# A minibinder against a Nitzschia single-stranded DNA binding protein

The starting design is a 74-residue minibinder that rests its first helix, its strands and its C-terminal tail against a single-stranded DNA binding protein from Nitzschia. All structures here are predicted, and every verdict on binding is computed from them rather than measured.

Target sequence: MVKINLFSGSIKILEDSYHSLVTKDYKIIIAPASIIYQKQCKQISIIVWKHLEYQKHLKDRFFVSNKYLLVEGYLSFKNQAIISNMPKKKKHLVLKITKAYEIYKPF

Starting design: ETERERRLRYLEKLRKQYGSDPSLDAAIAALRRGEPVPINYQFRSSPEAGLDAAVYDPKTRTLNLTFRLVDEDQ

Backbone model:
């Protein structure tokens, strides 16, 4: 039985994203974000594996500080400090985004 | 489409994936009645991914979800 941790919800990008070409056809986009509309804010790191030709709808301007997004993706923990200021031994909550839409009215 | 409608679809997907649960059912029913149901998330490490708990508080109309997450580092 395969169980996956599907997430669908609204997030706020906290800081401008980091972009890195992985291959000629893909880039990785990484940013700190928070899950909004909760009693207690949950800080996460987002990761996007963006195909440069087939996923042009994932605009770079979506992943900048203070943007609100509706996202779908998968949650996991990682020991790797994607957020460079965190202790390396602590687990970090990571959201691998598969779909993202700009929220026109974030509230 | 409203935030309530999106939450409804999400919770229906969770129920389909993880099976019926009284708290999920209560939250889905509330959303269908037009009530807002905020979702709070808790996460814990586990060797197997899954939904650990769902707890619906009818006084605050809030659904608390606890997910088990797998550590991806090898």
């Amino acid at each position: 039985m395969v169980k996956i941790n599907l997430f669908s919800g609204s997030i706020k990008i906290l800081e401008d994203s980091y972009h890195s070409l992985v291959t000629k056809d893909y880039k990785i986009i990484i940013a700190p974000a928070s899950i909004i509309y909760q009693k207690q804010c949950k800080q996460i790191s987002i990761i996007v594996w963006k195909h440069l030709e087939y996923q042009k709808h994932l605009k770079d301007r979506f992943f900048v500080s203070n943007k609100y997004l509706l996202v779908e993706g998968y949650l996991s923990f990682k020991n790797q400090a994607i957020i460079s200021n965190m202790p390396k031994k602590k687990k970090h909550l990571v959201l691998k985004i598969t779909k993202a839409y700009e929220i026109y009215k974030p509230f | 489409e409203t935030e309530r409608e999106r939450r409804l679809r999400y919770l229906e997907k969770l129920r389909k994936q993880y099976g019926s649960d009284p708290s999920l059912d209560a939250a889905i029913a509330a959303l269908r009645r037009g009530e807002p149901v905020p979702i709070n998330y808790q996460f814990r490490s586990s060797p197997e991914a899954g939904l650990d708990a769902a707890v619906y508080d009818p006084k605050t109309r809030t659904l608390n979800l606890t997910f088990r997450l797998v550590d991806e580092d090898q």

On the binder's first helix, R6 meets target L70, and Y10 covers target L6, F7 and S8. On its first strand, Y41 lies against target F7 and Q38, while F43 sits among hydrophobic target residues I35, L75, F77 and L93. The tail follows target F77, and binder D71 forms a salt bridge with target K91. All replacements are in the binder.

## The first helix and the target's N-terminus

The first variant carries the loop replacements D21S and L51Y and is predicted to weaken binding greatly. Neither original residue has a steady target contact, and the variant cannot be placed reliably, so the contacts leave the loss unexplained.

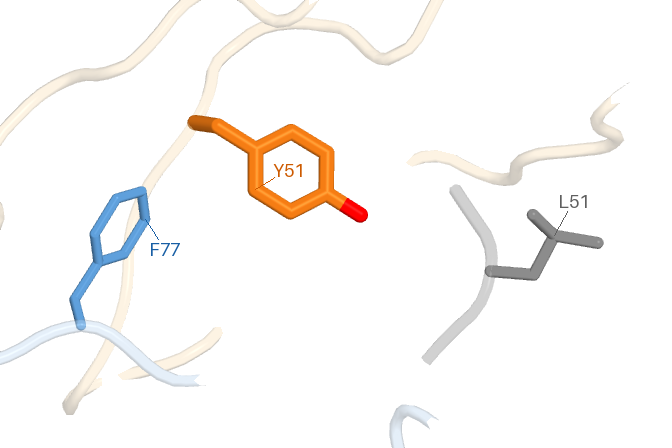
L51Y near target F77, with the variant laid onto the earlier pose; the old side chain is gray, the new one orange and the target's residues blue. Only one of the repeated predictions is pictured each time, with dashes for its possible hydrogen bonds; the discussion ignores those that don't recur across predictions.

Y18L with Y41V is expected to reduce affinity sharply. Binder Y18, on the first helix, touches target K3 and hydrogen-bonds to the backbone of target I4, while binder Y41 covers target F7 and Q38. No dependable pose remains, perhaps because smaller aliphatic side chains cannot replace the rings. The starting design stays the running best.

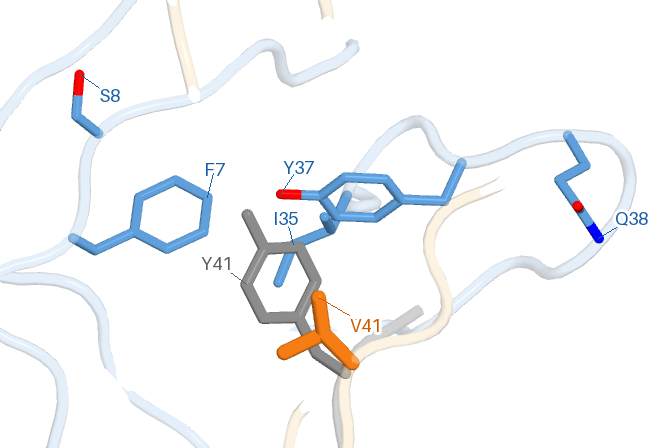
Y41V beside target F7, S8, I35, Y37 and Q38.

Pairing R6F with L51Y is predicted to strengthen binding greatly, and this variant becomes the running best. Where the arginine reached only target L70, binder F6 spreads over target L70, V71, E72 and Y101, a partly hydrophobic surface that plausibly suits a ring. Binder Y51 picks up target M1. The pose shifts, bringing binder E3 onto target L70 and binder K13 near the like charge of target K99. Neither replacement is tested alone, so the credit belongs to the pair.

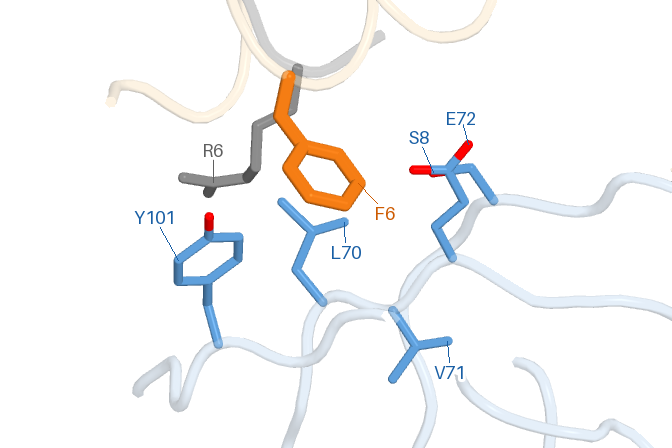
R6F among target L70, V71, E72 and Y101, with the old binder laid onto the new pose.

## The tail, strands and helix around target F7 and F77

On this new background, Q17L and L69Q are expected to reduce affinity substantially. Binder Q17, on the helix, only grazes target N5, whereas binder L69 rests on target F77. The variant's placement is uncertain, but a polar amide may be a poor partner for that ring.

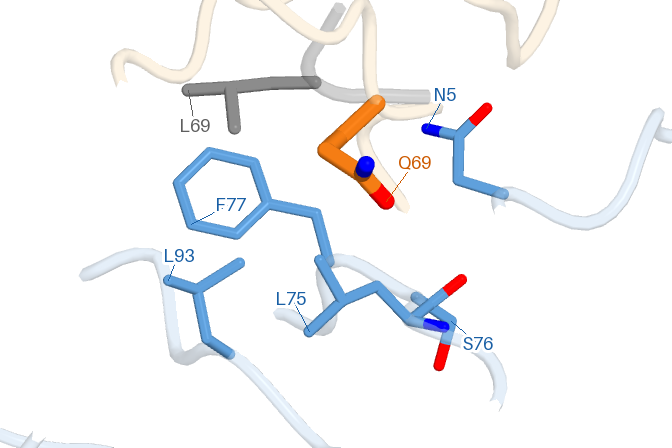
L69Q with target N5, L75, S76, F77 and L93.

The variant with N40I, F43W and T62N is predicted to bind far more weakly. Binder I40 loses the asparagine's hydrogen bond to target Q38, and N62, on the third strand, gives up a faint contact there. Binder W43 reaches target F7, Q38 and F77 but leaves K42, while contacts elsewhere with target V2 and I4 disappear. Broader packing at one site need not improve the whole interface.

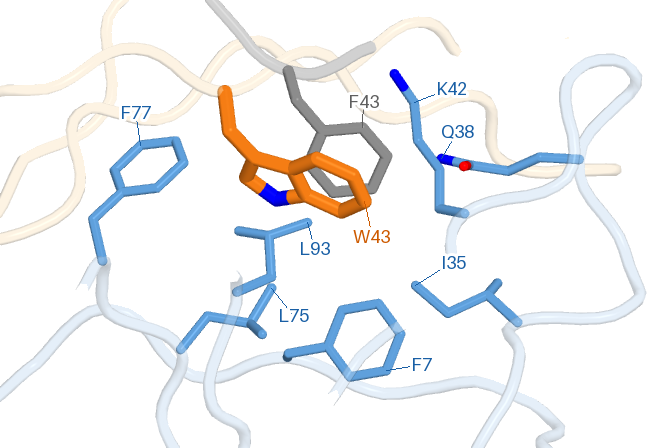
F43W amid target F7, I35, Q38, K42, L75, F77 and L93.

Together, Y10R, A53G and R68G are expected to reduce affinity severely. In the running best, binder Y10 covers target L6 through S8 and hydrogen-bonds to the L6 backbone; binder A53 and R68 touch target I4 and K3, respectively. No convincing pose emerges. Losing the ring may matter, as may the packing and rigidity given up with the glycines.

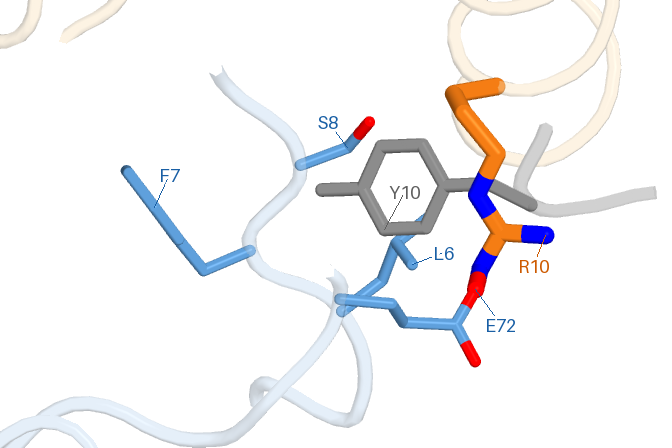
Y10R facing target L6, F7, S8 and E72.

Combining E1R, F43L and E72F is predicted to weaken binding. Binder R1 loses the glutamate's hydrogen bond to target Y101. Binder L43 keeps target L75 and L93 but misses I35 and K42, suggesting that leucine underfills the site. In the tail, binder F72 makes firmer contact with target S76, apparently without compensating.

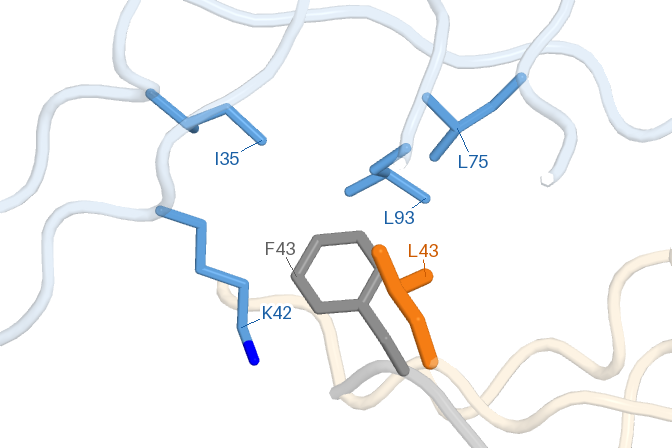
F43L next to target I35, K42, L75 and L93.

For Y10M, F67W and L69M, the prediction is much weaker binding. Methionine cannot supply binder Y10's hydrogen bond. Binder F67, on the third strand, nestles among target I4, N5, F7 and L75, where tryptophan may be too bulky, and L69M alters the side chain meeting target F77. Without a reliable pose, these explanations remain tentative.

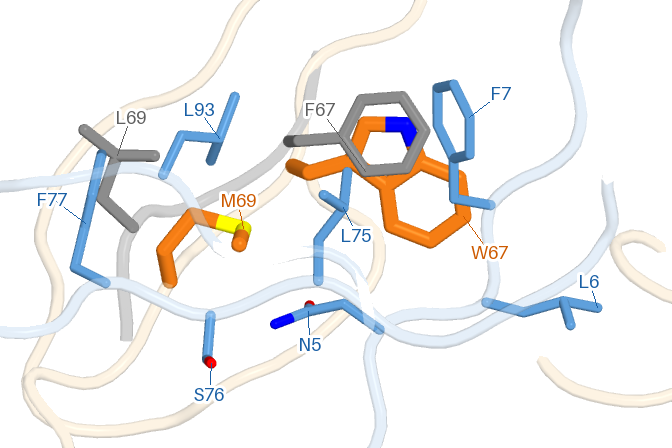
F67W and L69M near target N5, F7, L75 and F77.

A53V plus E72K is expected to reduce affinity greatly. Although larger, binder V53 loses the alanine's contact with target I4, which hints at limited room for this loop. Binder K72 loses a marginal contact with target S76, and packing elsewhere against target V2, K3 and I35 also goes.

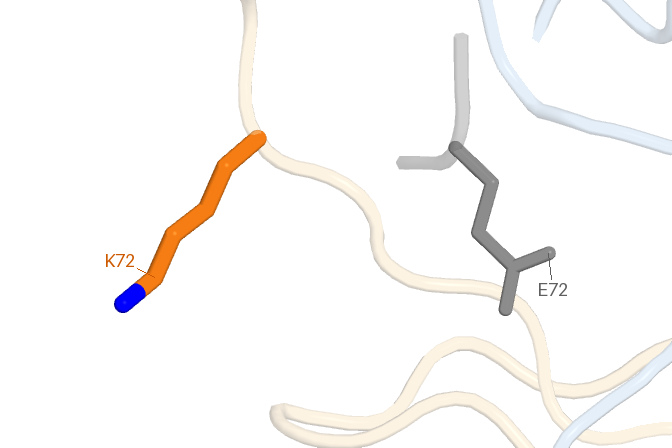
E72K, with the old binder laid onto the new pose and no target residue close enough to draw.

## The first strand and the helix along target S8

E3L, P38R and I39E are predicted to weaken binding markedly. Despite being hydrophobic, binder L3 only brushes target S10 and L70, whereas glutamate lay against L70. Binder R38 loses proline's light touch on target Q38, and E39 skims target Q38 instead of Y37. The pose shifts and binder Y41 loses its hydrogen bond to the target S8 backbone, possibly because the new charges unsettle the first strand.

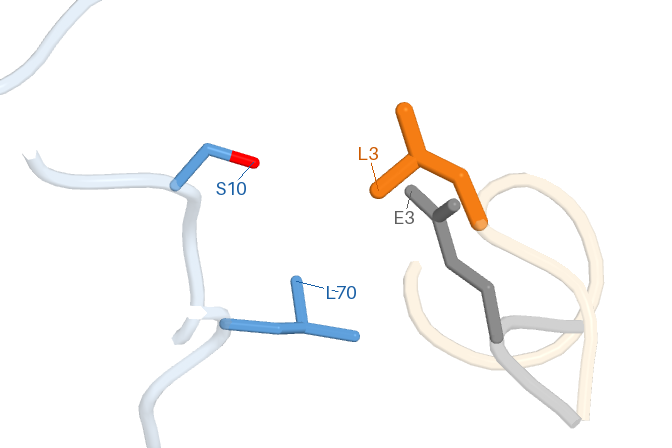
E3L alongside target S10 and L70.

With Y41V and L69A, expected affinity falls steeply. In the running best, binder Y41 spans target F7, I35 and Y37 and bonds to the S8 backbone, while binder L69 meets target F77. Shortening both probably removes useful packing along with the tyrosine hydroxyl, and the variant finds no clear placement.

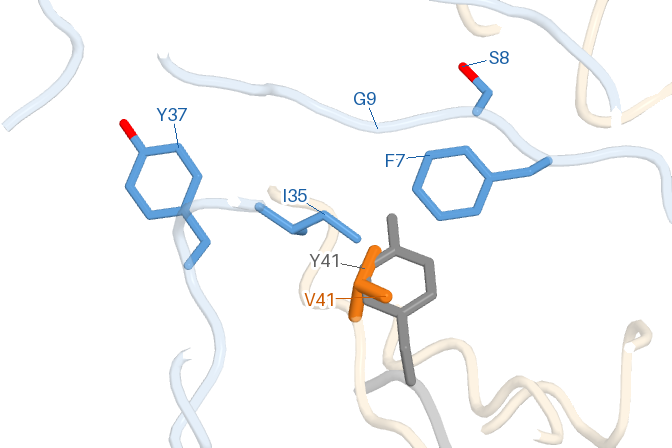
Y41V with target F7, S8, G9, I35 and Y37.

The Y10F and F43M variant is predicted to bind much more weakly. Binder F10 still covers target L6, F7 and S8 but lacks the hydroxyl that bonds to the L6 backbone. Binder M43 keeps target K42, L75 and L93 but loses I35, and binder Y18 and A53 slip off target I4. Either replacement could be responsible.

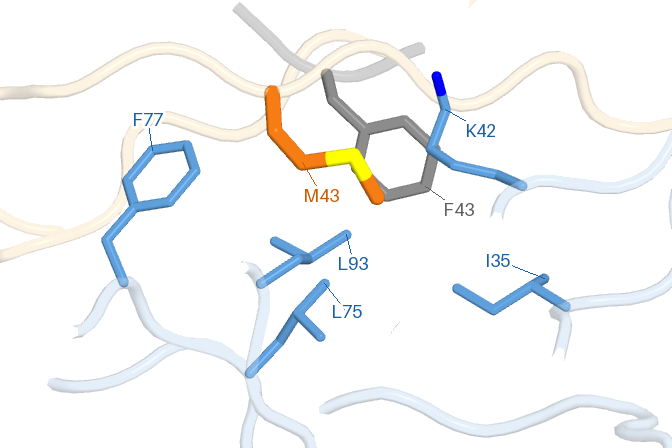
F43M among target I35, K42, L75, F77 and L93.

K13A, D21S and I39F are expected to enhance affinity greatly, and all three pass into the running best. Binder K13 had touched target L6 and formed a salt bridge with target E72, but it also sat near target K99. Alanine keeps only a trace of the L6 contact, so relief from repulsion may outweigh the lost bridge. Binder F39 lightly touches target S8 and Q38 as well as Y37, and S21 makes no steady contact. Binder Y10 gains target E72 and binder L14 gains target I4, though binder F43 leaves target L75. The individual contributions cannot be separated.

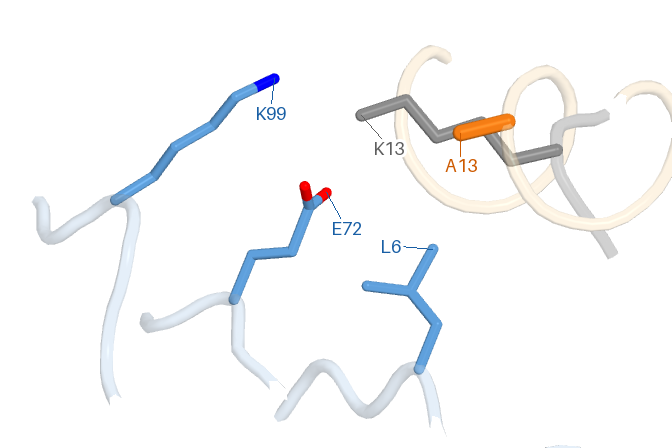
K13A opposite target L6, E72 and K99.

## The loop at target M1 to I4, and the helix

From this running best, Q17Y with A53G is predicted to weaken binding drastically. Binder Q17 now hydrogen-bonds to target Y74, while binder A53 lies against target M1 and I4 and pairs backbones with M1. The variant has no trustworthy pose. Tyrosine may not fit the glutamine's place, and glycine may loosen the loop.

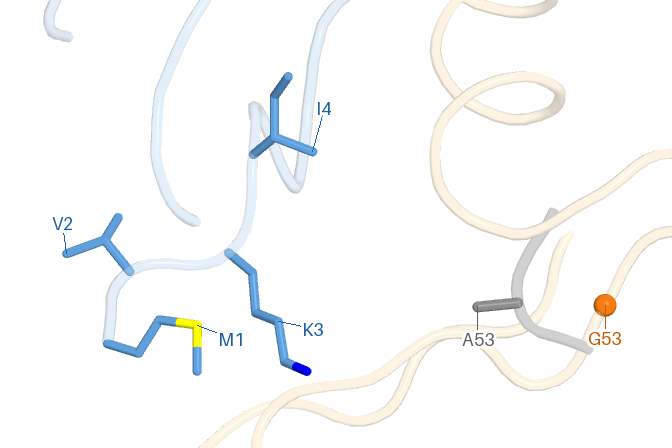
A53G beside target M1, V2, K3 and I4.

E3L, Y41V and Y51L bring a large drop in expected affinity. Beforehand, binder E3 meets target L70, Y101 and I103, binder Y41 holds its site around target F7 and S8, and binder Y51 rests on target V2 and bonds to its backbone. The new side chains cannot form hydrogen bonds, which may help explain why the pose becomes uncertain.

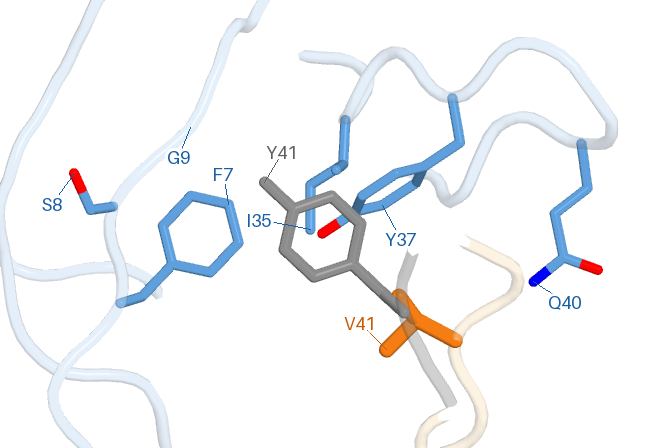
Y41V near target F7, S8, I35, Y37 and Q40.

F6K with Y51F is predicted to weaken binding greatly. Binder F6 lies across target L70, V71, E72, K99 and Y101, so lysine would trade ring packing for a positive charge near K99. Binder F51 lacks the hydroxyl for the bond to target V2. No reliable pose is available to distinguish these effects.

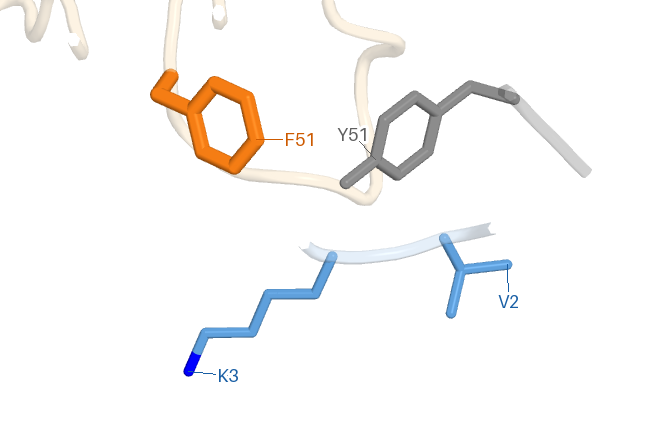
Y51F by target V2 and K3, with the variant laid onto the earlier pose.

## The whole interface

The best design overall carries R6F, K13A, D21S, I39F and L51Y, and is predicted to bind far more strongly than the start. It includes D21S and L51Y, which fare badly as a pair on the starting design, so a replacement's effect appears to depend on its background.

Final design: ETEREFRLRYLEALRKQYGSSPSLDAAIAALRRGEPVPFNYQFRSSPEAGYDAAVYDPKTRTLNLTFRLVDEDQ

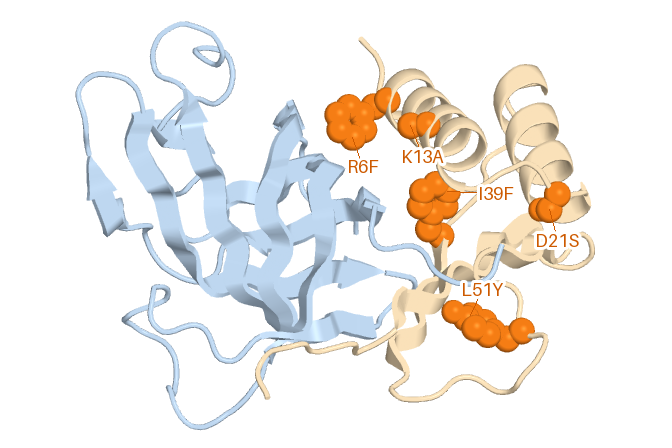
The final complex, with the target pale blue, the binder pale orange and side chains that differ from the start as orange spheres.

The predictions favor aromatic binder residues along the target's strands: phenylalanine at 6 over target L70 and Y101, at 43 against target I35 and L93, and at 67 beside target F7 and L75. They favor tyrosine at binder positions 10, 18, 41 and 51, where packing comes with a hydrogen bond to the target backbone. The preferred binder also has alanine at 13 near target K99, alanine at 53 against target M1 and I4, and leucine at 69 on target F77.

They disfavor shrinking the aromatic residues, removing the tyrosine hydroxyls, or giving the binder tryptophan at 43 or 67, lysine at 6, leucine at 3, or glycine or valine at 53. Every variant combines replacements, so each single-position preference remains an inference.